# Fitting a minibinder to a plasmid stabilization protein

How can one small protein complement a surface that mixes oily side chains with charged ones? Covering nonpolar groups releases water and is generally favorable, while burying a charge or a hydrogen-bonding group is costly unless it finds a partner. The target here is a plasmid stabilization system protein from Alteromonadales, and the binder has 68 residues, arranged as two helices joined by a loop.

Target sequence: MTTIEYSIKVTPVFKLCLKKLDAFLIRKFNHNVANEAKRAIKSKVKSQLSGNPYSAPHSDRLLELGLTEYRQLLVDSHNVVLYRVEESTKTVILLLVFDSRQDLKKLLFEVNLLV

Starting binder: NLRRRIKKIAARIFVRSLRKNDAIFRRKQRKGNAGNFDDDDDEDEEERELVEIVASALQFAAYYIMFQ

Here is the predicted structure of the unmutated complex.
Amino acid sequence: MTTIEYSIKVTPVFKLCLKKLDAFLIRKFNHNVANEAKRAIKSKVKSQLSGNPYSAPHSDRLLELGLTEYRQLLVDSHNVVLYRVEESTKTVILLLVFDSRQDLKKLLFEVNLLV
Amino acid sequence: NLRRRIKKIAARIFVRSLRKNDAIFRRKQRKGNAGNFDDDDDEDEEERELVEIVASALQFAAYYIMFQ
């Protein structure tokens, strides 16, 4: 066997993002939609990143800022996972997940209230 | 111009939030948390509050940078 397989690790922020996404999808739709989204994210991460974590592109916007180590994985039409690769340990570190259906303007409003 | 200034602020928030996220992640690893996708988290209240703040900041900054 000559194929290198990368470990997949998740950060605390990624886990919280996934919990918020789950709660959002349950509330807006139902448990089945939420479970399918979680399954799709887990499946895509494992199927694509474990064997070749460099197969997904960088974010052009982050590259313009000199932030060169972050890559984005398109899971489906709604979900994007931001991650980085720790080559020394052969580990993919999942940093956060977006769903285009989430209201990020409302999130900005909540952050402004905290400050 | 204003858009460029906001982008610089968002970049600073992004980097700071990523460093915080990483620090929390490494601390959990030292406590024996493997960081696997399916593992249950063991969290105290202070850590949970910190993760909430960092997640909100990182989500906003990432959204602004990547999609605005």

All structures are computed, and all outcomes come from interface scores, not experiments. Each round makes replacements in the parent, the best design so far, and only a superior variant passes its replacements on. Residues of the target are labelled as such; all others belong to the binder.

## Round 1

What follows from aspartate in place of Lys7, lysine in place of Val51 and tyrosine in place of Met66? Lys7 pairs with target Glu64, Val51 touches target Pro12, Val13 and Leu16, and Met66 meets target Leu62, Gln72 and Leu82.

Result: The variant is inferior by the score. Tyr66 hydrogen-bonds to target Ser59 and Gln72 but leaves the leucines, Asp7 has no lasting partner, and Lys51 keeps only target Pro12. The lost nonpolar packing probably outweighs the new hydrogen bonds.

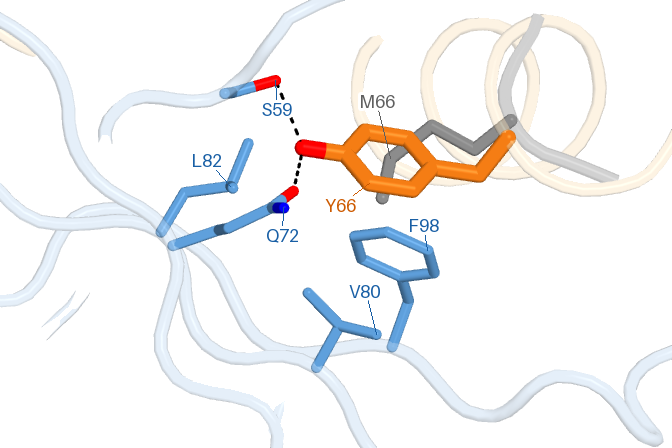
Tyrosine (orange) in place of Met66 (gray) near target Ser59, Gln72 and Phe98 (blue), with the old binder overlaid on the new pose. Here and below, any dashes link polar atoms that lie close in one sampled model; a bond that most other predictions lack is treated as absent in the text.

## Round 2

Lys28 rests on target Pro12, and the loop's Asp40 grazes target Lys15. What does asparagine in place of each do?

Result: The score is essentially unchanged. Asn28 only brushes the proline and Asn40 makes no steady contact, suggesting that neither original side chain contributes much.

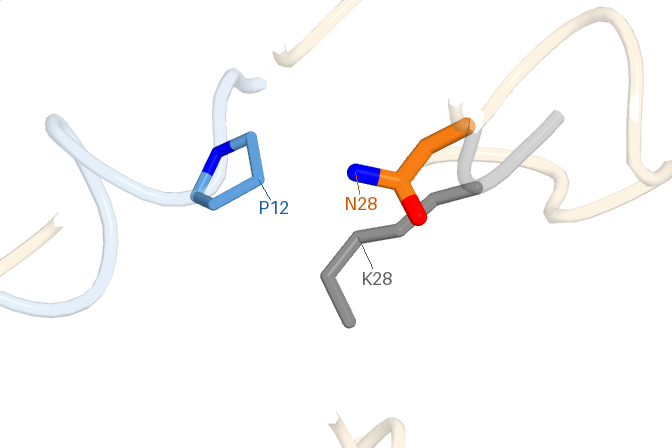
Asparagine in place of Lys28, beside target Pro12.

## Round 3

How does the design fare with glutamate in place of Gly35, isoleucine in place of Val54 and tyrosine in place of Phe60? Gly35 bonds backbone to backbone with target Val10, while Val54 and Phe60 touch target Val13 and Leu108, respectively.

Result: It is about level with the parent. Glu35 keeps the backbone bond and pairs with target Lys15, Ile54 stays on target Val13, and Tyr60 shifts to target Leu104 and Val111. Losses elsewhere, including Gln59's contact with target Leu107, may cancel the gains.

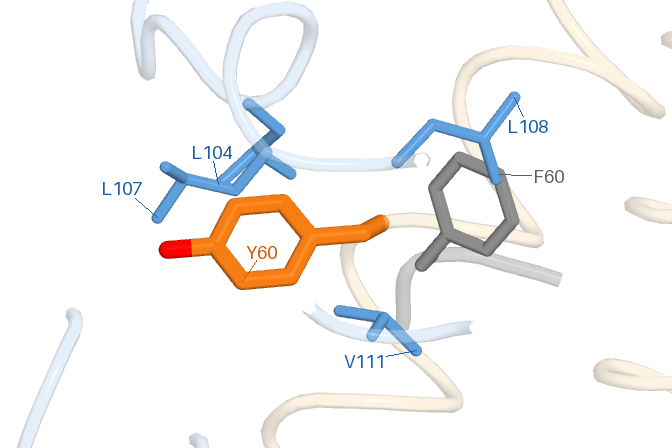
Tyrosine in place of Phe60, near target Leu104, Leu108 and Val111.

## Round 4

Ala11 sits against target Leu65, Asn36 hydrogen-bonds to target Lys9, and Ala62 just reaches target Leu96 and Phe98. What happens with glycine in place of Ala11, phenylalanine in place of Asn36 and isoleucine in place of Ala62?

Result: By the score, this design is inferior. Ile62 packs more fully, but Gly11 hardly reaches its leucine, Phe36 finds no partner, and the loop loses backbone bonds to target Lys9 and Val10. A looser loop may be responsible, and glycine also tends to destabilize helices.

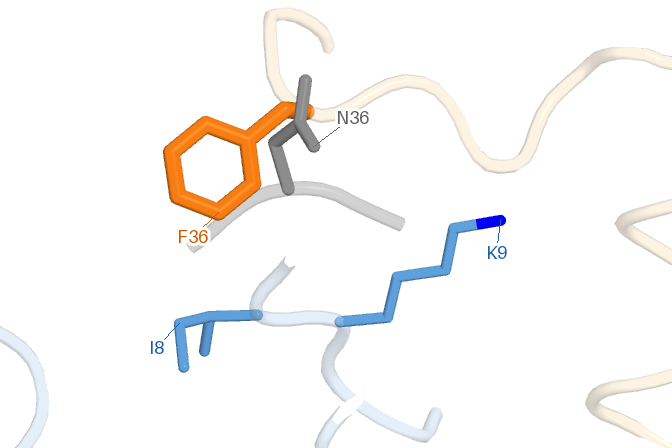
Phenylalanine in place of Asn36, near target Ile8 and Lys9.

## Round 5

What is the effect of glutamate in place of Phe37 and phenylalanine in place of Tyr63? Phe37 reaches from the loop to target Val10, Phe14, Leu18, Lys42 and Leu94, and Tyr63 lies on target Leu104.

Result: The pair is inferior by the score. Phe63 adds contacts with target Phe98 and Ser100, but Glu37 engages nothing, and the loop's bonds to target Lys9 and Val10 disappear. The likely cause is exchanging a hydrophobic anchor for a charge that prefers water.

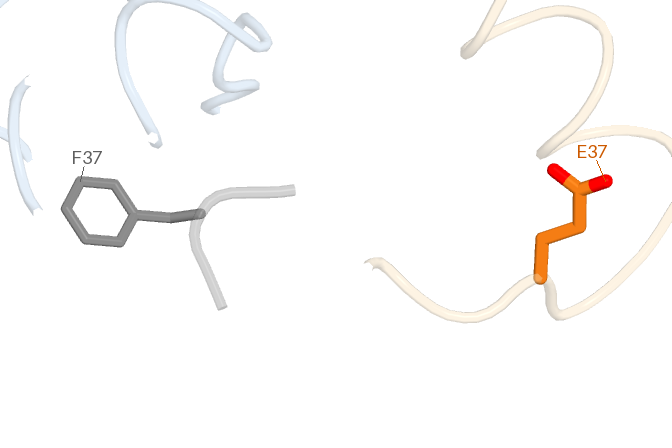
Glutamate in place of Phe37, with the old binder overlaid on the new pose and no target residue near enough to draw.

## Round 6

Lys7 lies near target Arg61 and Glu64, Asp39 bonds through its backbone to target Lys15, and Ile65 covers target Arg61, Leu62 and Leu65. What comes of arginine in place of both Lys7 and Asp39, with lysine in place of Ile65?

Result: The score marks this variant as inferior. Arg7 loses the salt bridge, while Arg39 preserves the backbone bond. Lys65 stays against target Arg61, bonding through its backbone, but leaves the leucines, which plausibly prefer a nonpolar neighbor.

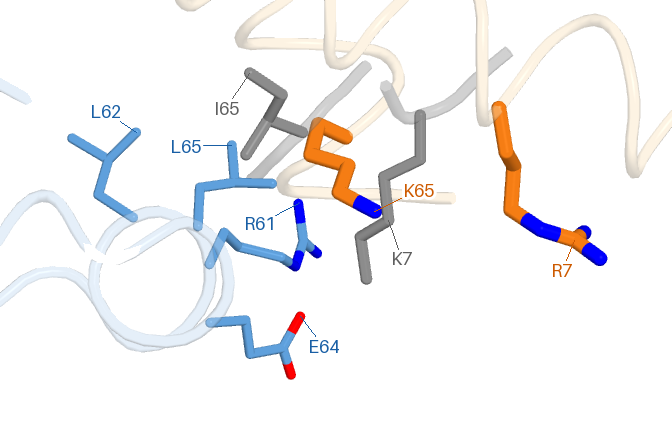
Lysine in place of Ile65 and arginine in place of Lys7, near target Arg61, Leu62, Glu64 and Leu65.

## Round 7

How do alanine in place of Asn21 and methionine in place of Glu52 compare with the parent? Asn21 hydrogen-bonds to target Thr11 and touches target Val13; Glu52 lies on target Leu16 and pairs with target Lys20.

Result: The two designs are comparable by the score. Both polar interactions vanish, while packing on target Val13 and Leu16 survives. Those polar bonds may do little more than repay the cost of shedding water.

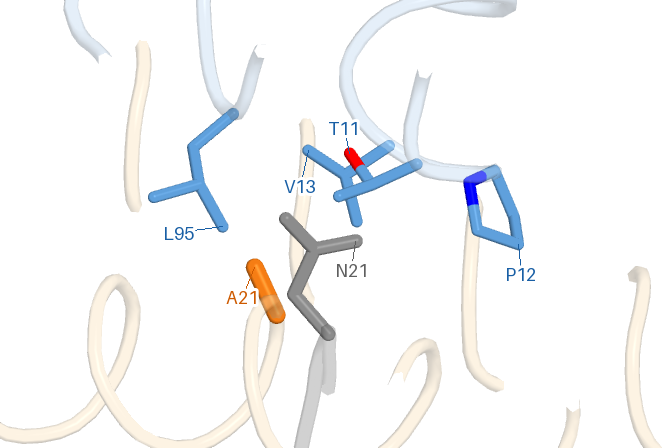
Alanine in place of Asn21, near target Thr11 and Val13.

## Round 8

Phe37 occupies the patch around target Val10, Phe14 and Leu94, and Tyr63 touches target Leu104. What happens with leucine in place of Phe37 and histidine in place of Tyr63?

Result: This variant is superior by the score and becomes the parent. Leu37 settles against target Ile8, Val10, Lys42, Val45 and Lys46. His63 hydrogen-bonds to the backbone of target Ser100 and Gln102 while touching target Leu104 and Leu107. Leucine seems to preserve a nonpolar anchor as histidine satisfies backbone groups, but their contributions cannot be separated.

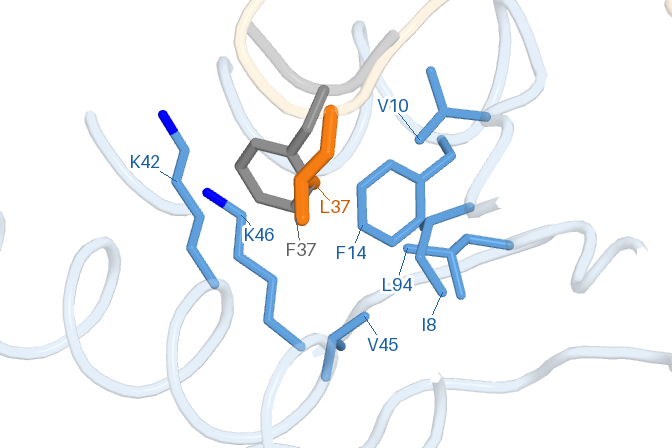
Leucine in place of Phe37, among target Val10, Lys42, Val45 and Lys46.

## Round 9

What follows from histidine in place of Phe25, arginine in place of Leu37 and isoleucine in place of Phe67? Phe25 covers target Lys9 to Thr11 and Ile93, Leu37 holds the patch around target Val45, and Phe67 meets target Val80, Phe98 and Ser100.

Result: The design is far inferior by the score. His25 and Ile67 retain most contacts, but Arg37 disengages and Gly35 loses its bond to target Val10. As with glutamate earlier, a charge at position 37 probably unseats the loop.

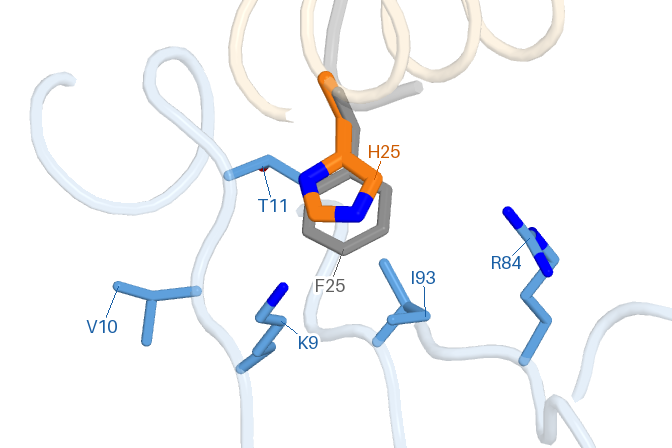
Histidine in place of Phe25, near target Lys9, Thr11 and Ile93.

## Round 10

Asp22 forms a salt bridge with target Arg84, and Gln59 touches target Cys17. What does asparagine in place of each do?

Result: By the score it is far inferior, and the binder cannot be placed on the target with confidence. There are thus no reliable contacts to explain the decline or assign it to either replacement.

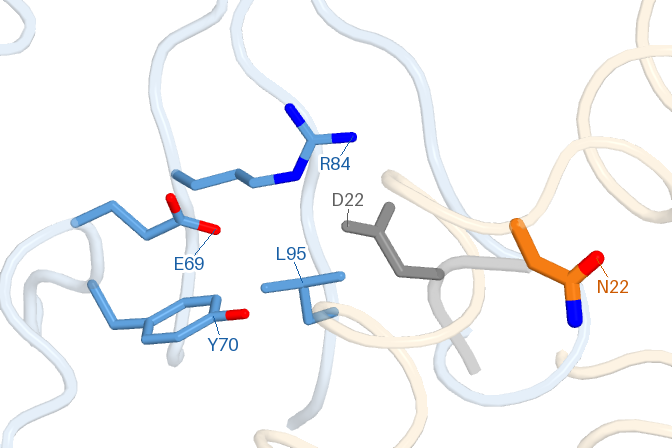
Asparagine in place of Asp22 near target Tyr70 and Arg84, with the variant overlaid on the earlier design's pose.

## Round 11

How does the binder respond to tryptophan in place of Asn21 and asparagine in place of Met66? Asn21 hydrogen-bonds to target Thr11 and the backbone of target Leu95, while Met66 now touches target Gln72 and Phe98.

Result: It is inferior by a wide margin. Trp21 lies on target Pro12 and Val13, Ile24 and Lys28 lose that proline, and Asn66 keeps only target Phe98. The bulky ring may push the first helix aside, and shortening residue 66 may add to the cost.

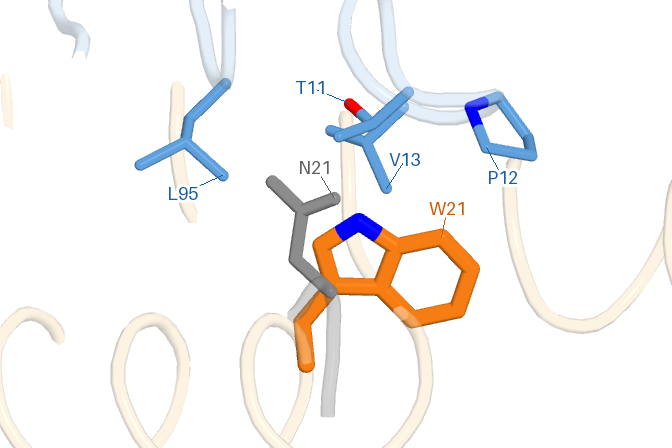
Tryptophan in place of Asn21, near target Thr11, Pro12 and Val13.

## Round 12

Asn21 bonds to target Thr11 and Leu95, Asp41 skims target Lys15, and Gln59 rests on target Cys17. What comes of alanine in place of Asn21, serine in place of Asp41 and leucine in place of Gln59?

Result: The combination is superior by the score, and all three are carried forward. Ala21 keeps target Val13, Ser41 hydrogen-bonds to target Lys15, and Leu59 reaches target Cys17, Lys20, Leu96, Phe98 and Leu107. Filling this largely hydrophobic pocket is a plausible source of the gain, though serine or alanine may share the credit.

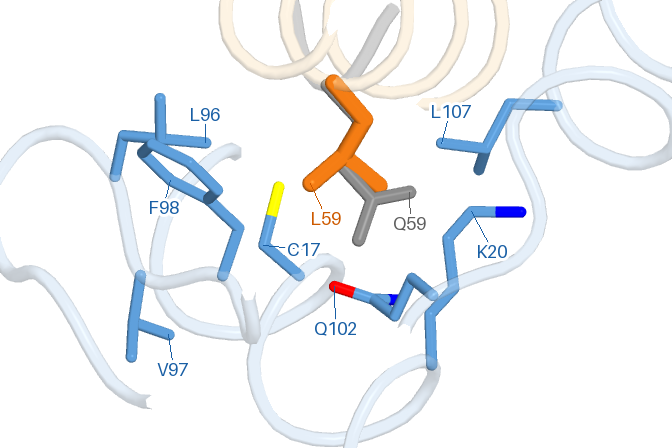
Leucine in place of Gln59, among target Cys17, Leu96, Phe98 and Leu107.

## Round 13

What happens to the second helix with glutamate in place of Ser56, isoleucine in place of Leu58 and phenylalanine in place of Leu59? Ser56 brushes target Lys20, Glu110, Val111 and Leu114, Leu58 touches target Leu96, and Leu59 fills the adjacent pocket.

Result: The variant scores as inferior. Glu56 has no stable partner, and Ile58 keeps its contact. Phe59 trades target Leu96 and Leu107 for target Leu104, and His63 loses its bond to target Gln102, suggesting that the ring fits awkwardly.

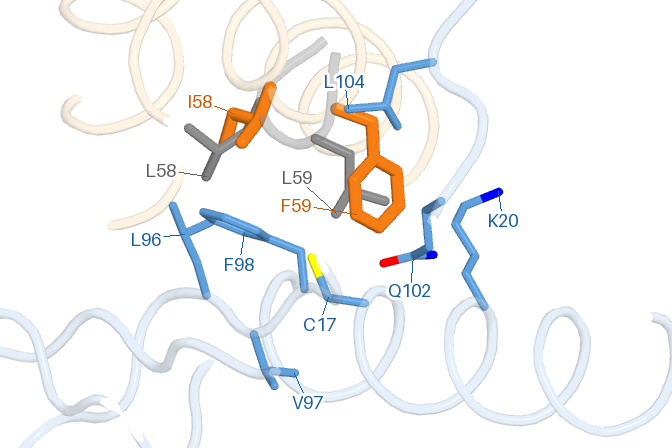
Phenylalanine in place of Leu59 and isoleucine in place of Leu58, near target Cys17, Leu96 and Phe98.

## Round 14

Asp22 bonds to target Tyr70 and Arg84 near target Glu69, Gly35 holds the backbone of target Val10, and Tyr64 grazes target Leu104. What is the effect of asparagine in place of Asp22, serine in place of Gly35 and valine in place of Tyr64?

Result: Superior by the score, this design becomes the parent. Asn22 hydrogen-bonds to target Tyr70 and Arg84, Ser35 keeps the backbone bond and adds a hydrogen bond to target Lys15, and Val64 stays peripheral. The added loop bond or relief of repulsion from target Glu69 may help. Since Asn22 is acceptable here, suspicion for round 10 shifts toward Asn59, although the parents differ.

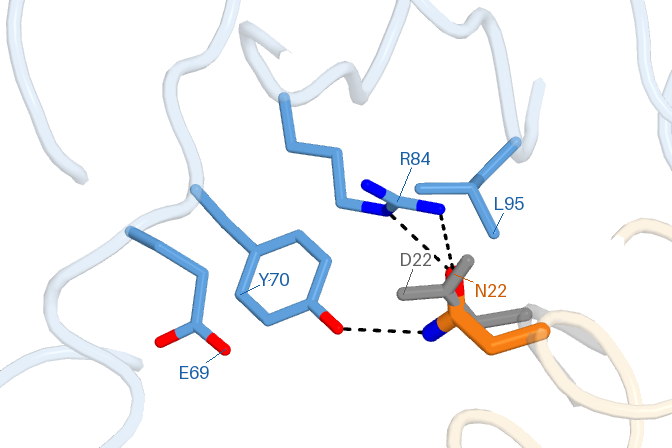
Asparagine in place of Asp22, near target Glu69, Tyr70 and Arg84.

## Round 15

What do methionine in place of Lys7 and proline in place of Phe67 do? Lys7 now scarcely meets target Arg61, and Phe67 lies on target Phe98 and Ser100.

Result: The score hardly moves. Met7 remains marginal and Pro67 loses the ring's contacts, while Gln68 picks up target Ser100. Proline is probably tolerated because so little helix follows it.

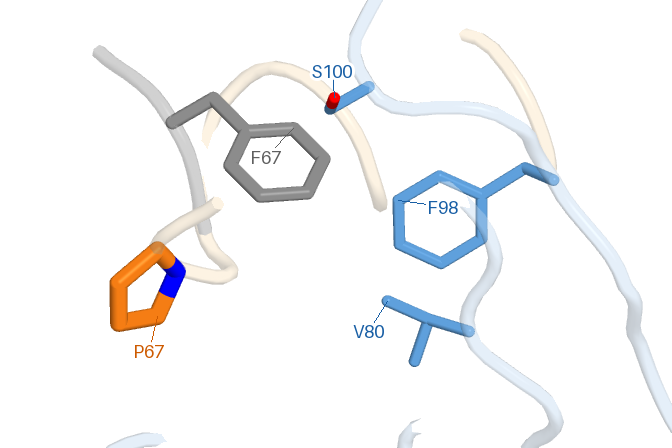
Proline in place of Phe67, near target Phe98 and Ser100.

## Round 16

The backbone of Asp40 bonds to target Lys19, and Leu59 touches target Cys17, Leu96, Phe98 and Leu107. How do asparagine in place of Asp40 and lysine in place of Leu59 fare?

Result: Together they are inferior by the score. Asn40 loses the bond, and Lys59 leaves the cysteine but stays among the other nonpolar residues. Burying its charge is the likelier cost, since Asn40 is tolerated in round 2.

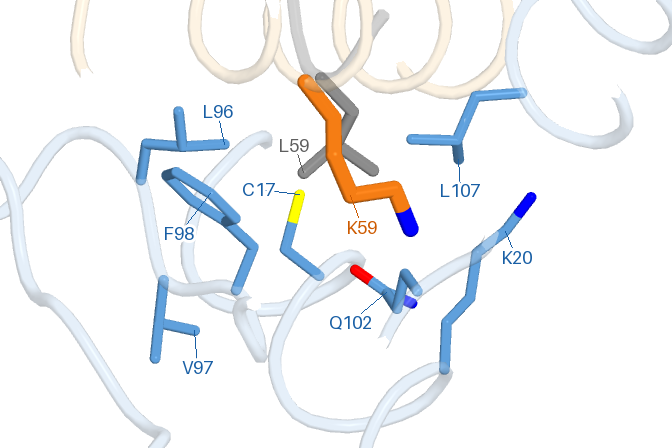
Lysine in place of Leu59, among target Cys17, Leu96, Phe98 and Leu107.

## Round 17

What follows from glutamine in place of Ser41, histidine in place of Glu52 and leucine in place of Phe60? Ser41 bonds to target Lys15, Glu52 pairs with target Lys20, and Phe60 covers target Leu104, Leu107 and Leu108.

Result: The score finds the variant inferior. Leu60 keeps those leucines and adds target Val111, but Gln41 retains only its backbone bond and His52 loses the salt bridge. That bridge seems dispensable in round 7, so the loss of serine's hydroxyl may matter more.

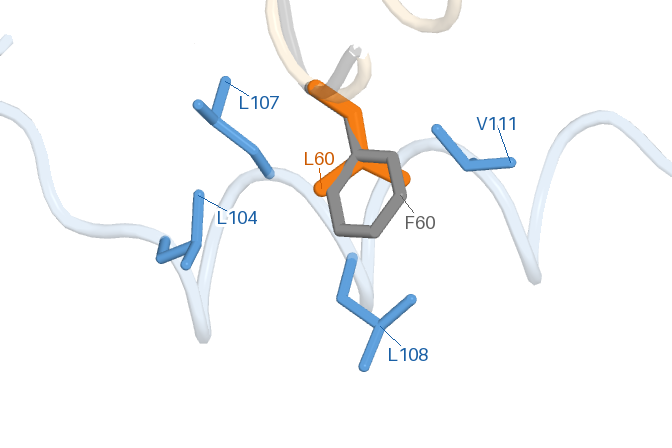
Leucine in place of Phe60, near target Leu104, Leu107, Leu108 and Val111.

## Round 18

Ser41 and Glu43 both engage target Lys15, Glu43 also touches target Pro12, and Leu59 sits in its pocket. What happens with asparagine in place of Ser41, glutamine in place of Glu43 and phenylalanine in place of Leu59?

Result: This set is inferior by the score. Asn41 bonds only through its backbone, Gln43 lets go, and Phe59 gains target Gln102 but loses target Cys17 and Leu96. Poorer pairing around the lysine and poorer pocket filling could both contribute.

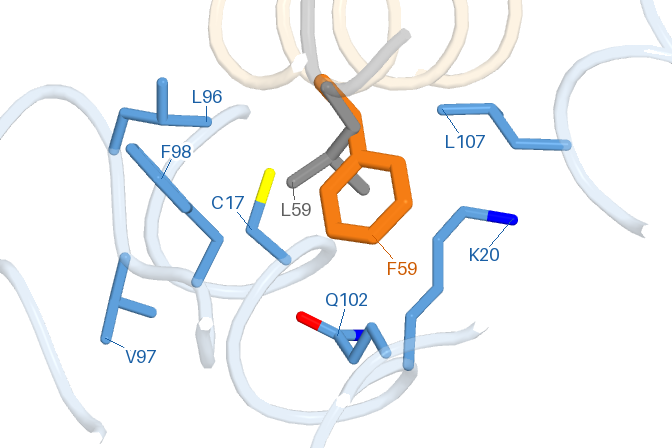
Phenylalanine in place of Leu59, near target Phe98, Gln102 and Leu107.

## Round 19

What comes of glutamate in place of Asn22, aspartate in place of Asn36 and tyrosine in place of His63? Asn22 bonds to target Tyr70 and Arg84, and Asn36 skims target Ile8 to Val10. His63 bonds to the backbone of target Asp99 amid target Phe98, Gln102, Leu104 and Leu107.

Result: The variant roughly ties with the parent, which stays. Glu22 and Asp36 form salt bridges with target Arg84 and Lys9, respectively, while Tyr63 keeps only target Leu104. The new charge pairs may offset the loss of histidine's contacts.

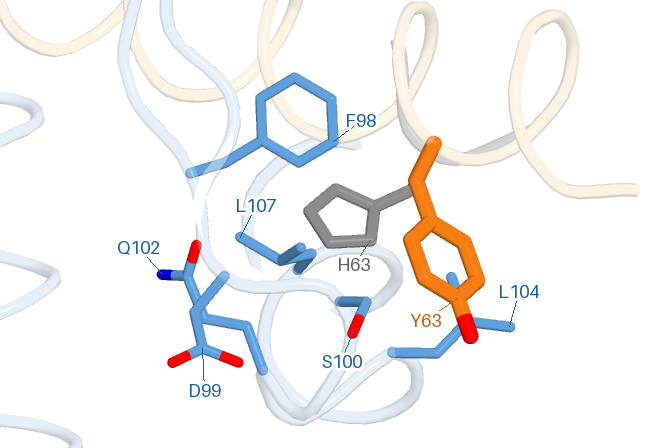
Tyrosine in place of His63, near target Phe98, Asp99 and Leu104.

## What the target wants

The best design comes from round 14 and is far superior to the start by the score. It carries Leu37 and His63 from round 8, Ala21, Ser41 and Leu59 from round 12, and Asn22, Ser35 and Val64 from round 14. Its interface is predicted with confidence.

Final binder: NLRRRIKKIAARIFVRSLRKANAIFRRKQRKGNASNLDDDSDEDEEERELVEIVASALLFAAHVIMFQ

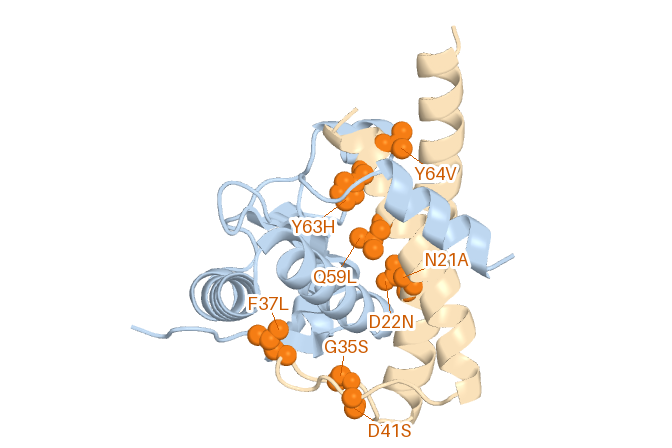
The final complex, with the target pale blue, the binder pale orange and side chains that differ from the start as orange spheres.

Because replacements come in groups, the preferences at single positions are inferences. The predictions favor a nonpolar face on both helices. On the first, Phe14 and Leu18 cover the region of target Leu62, Leu67 and Tyr70, and Phe25 covers target Thr11 and Ile93. On the second, leucine at 59 fills the pocket of target Cys17, Leu96, Phe98 and Leu107, supported by Val51, Leu58, Phe60 and Met66. Histidine at 63 combines packing with a bond to the target backbone.

In the loop, the predictions favor a hydrophobic anchor at 37, serines at 35 and 41 beside target Lys15, and acidic residues facing target Lys15, Lys19 and Lys46. Position 21 suits a small side chain, and position 22 a hydrogen-bonding partner for target Tyr70 and Arg84, whether neutral or acidic. Positions 28 and 67 appear tolerant.

The predictions argue against a charge at 37, lysine at 51, 59 or 65, phenylalanine or asparagine at 59, tryptophan at 21, longer amides at 41, and tyrosine or asparagine at 66.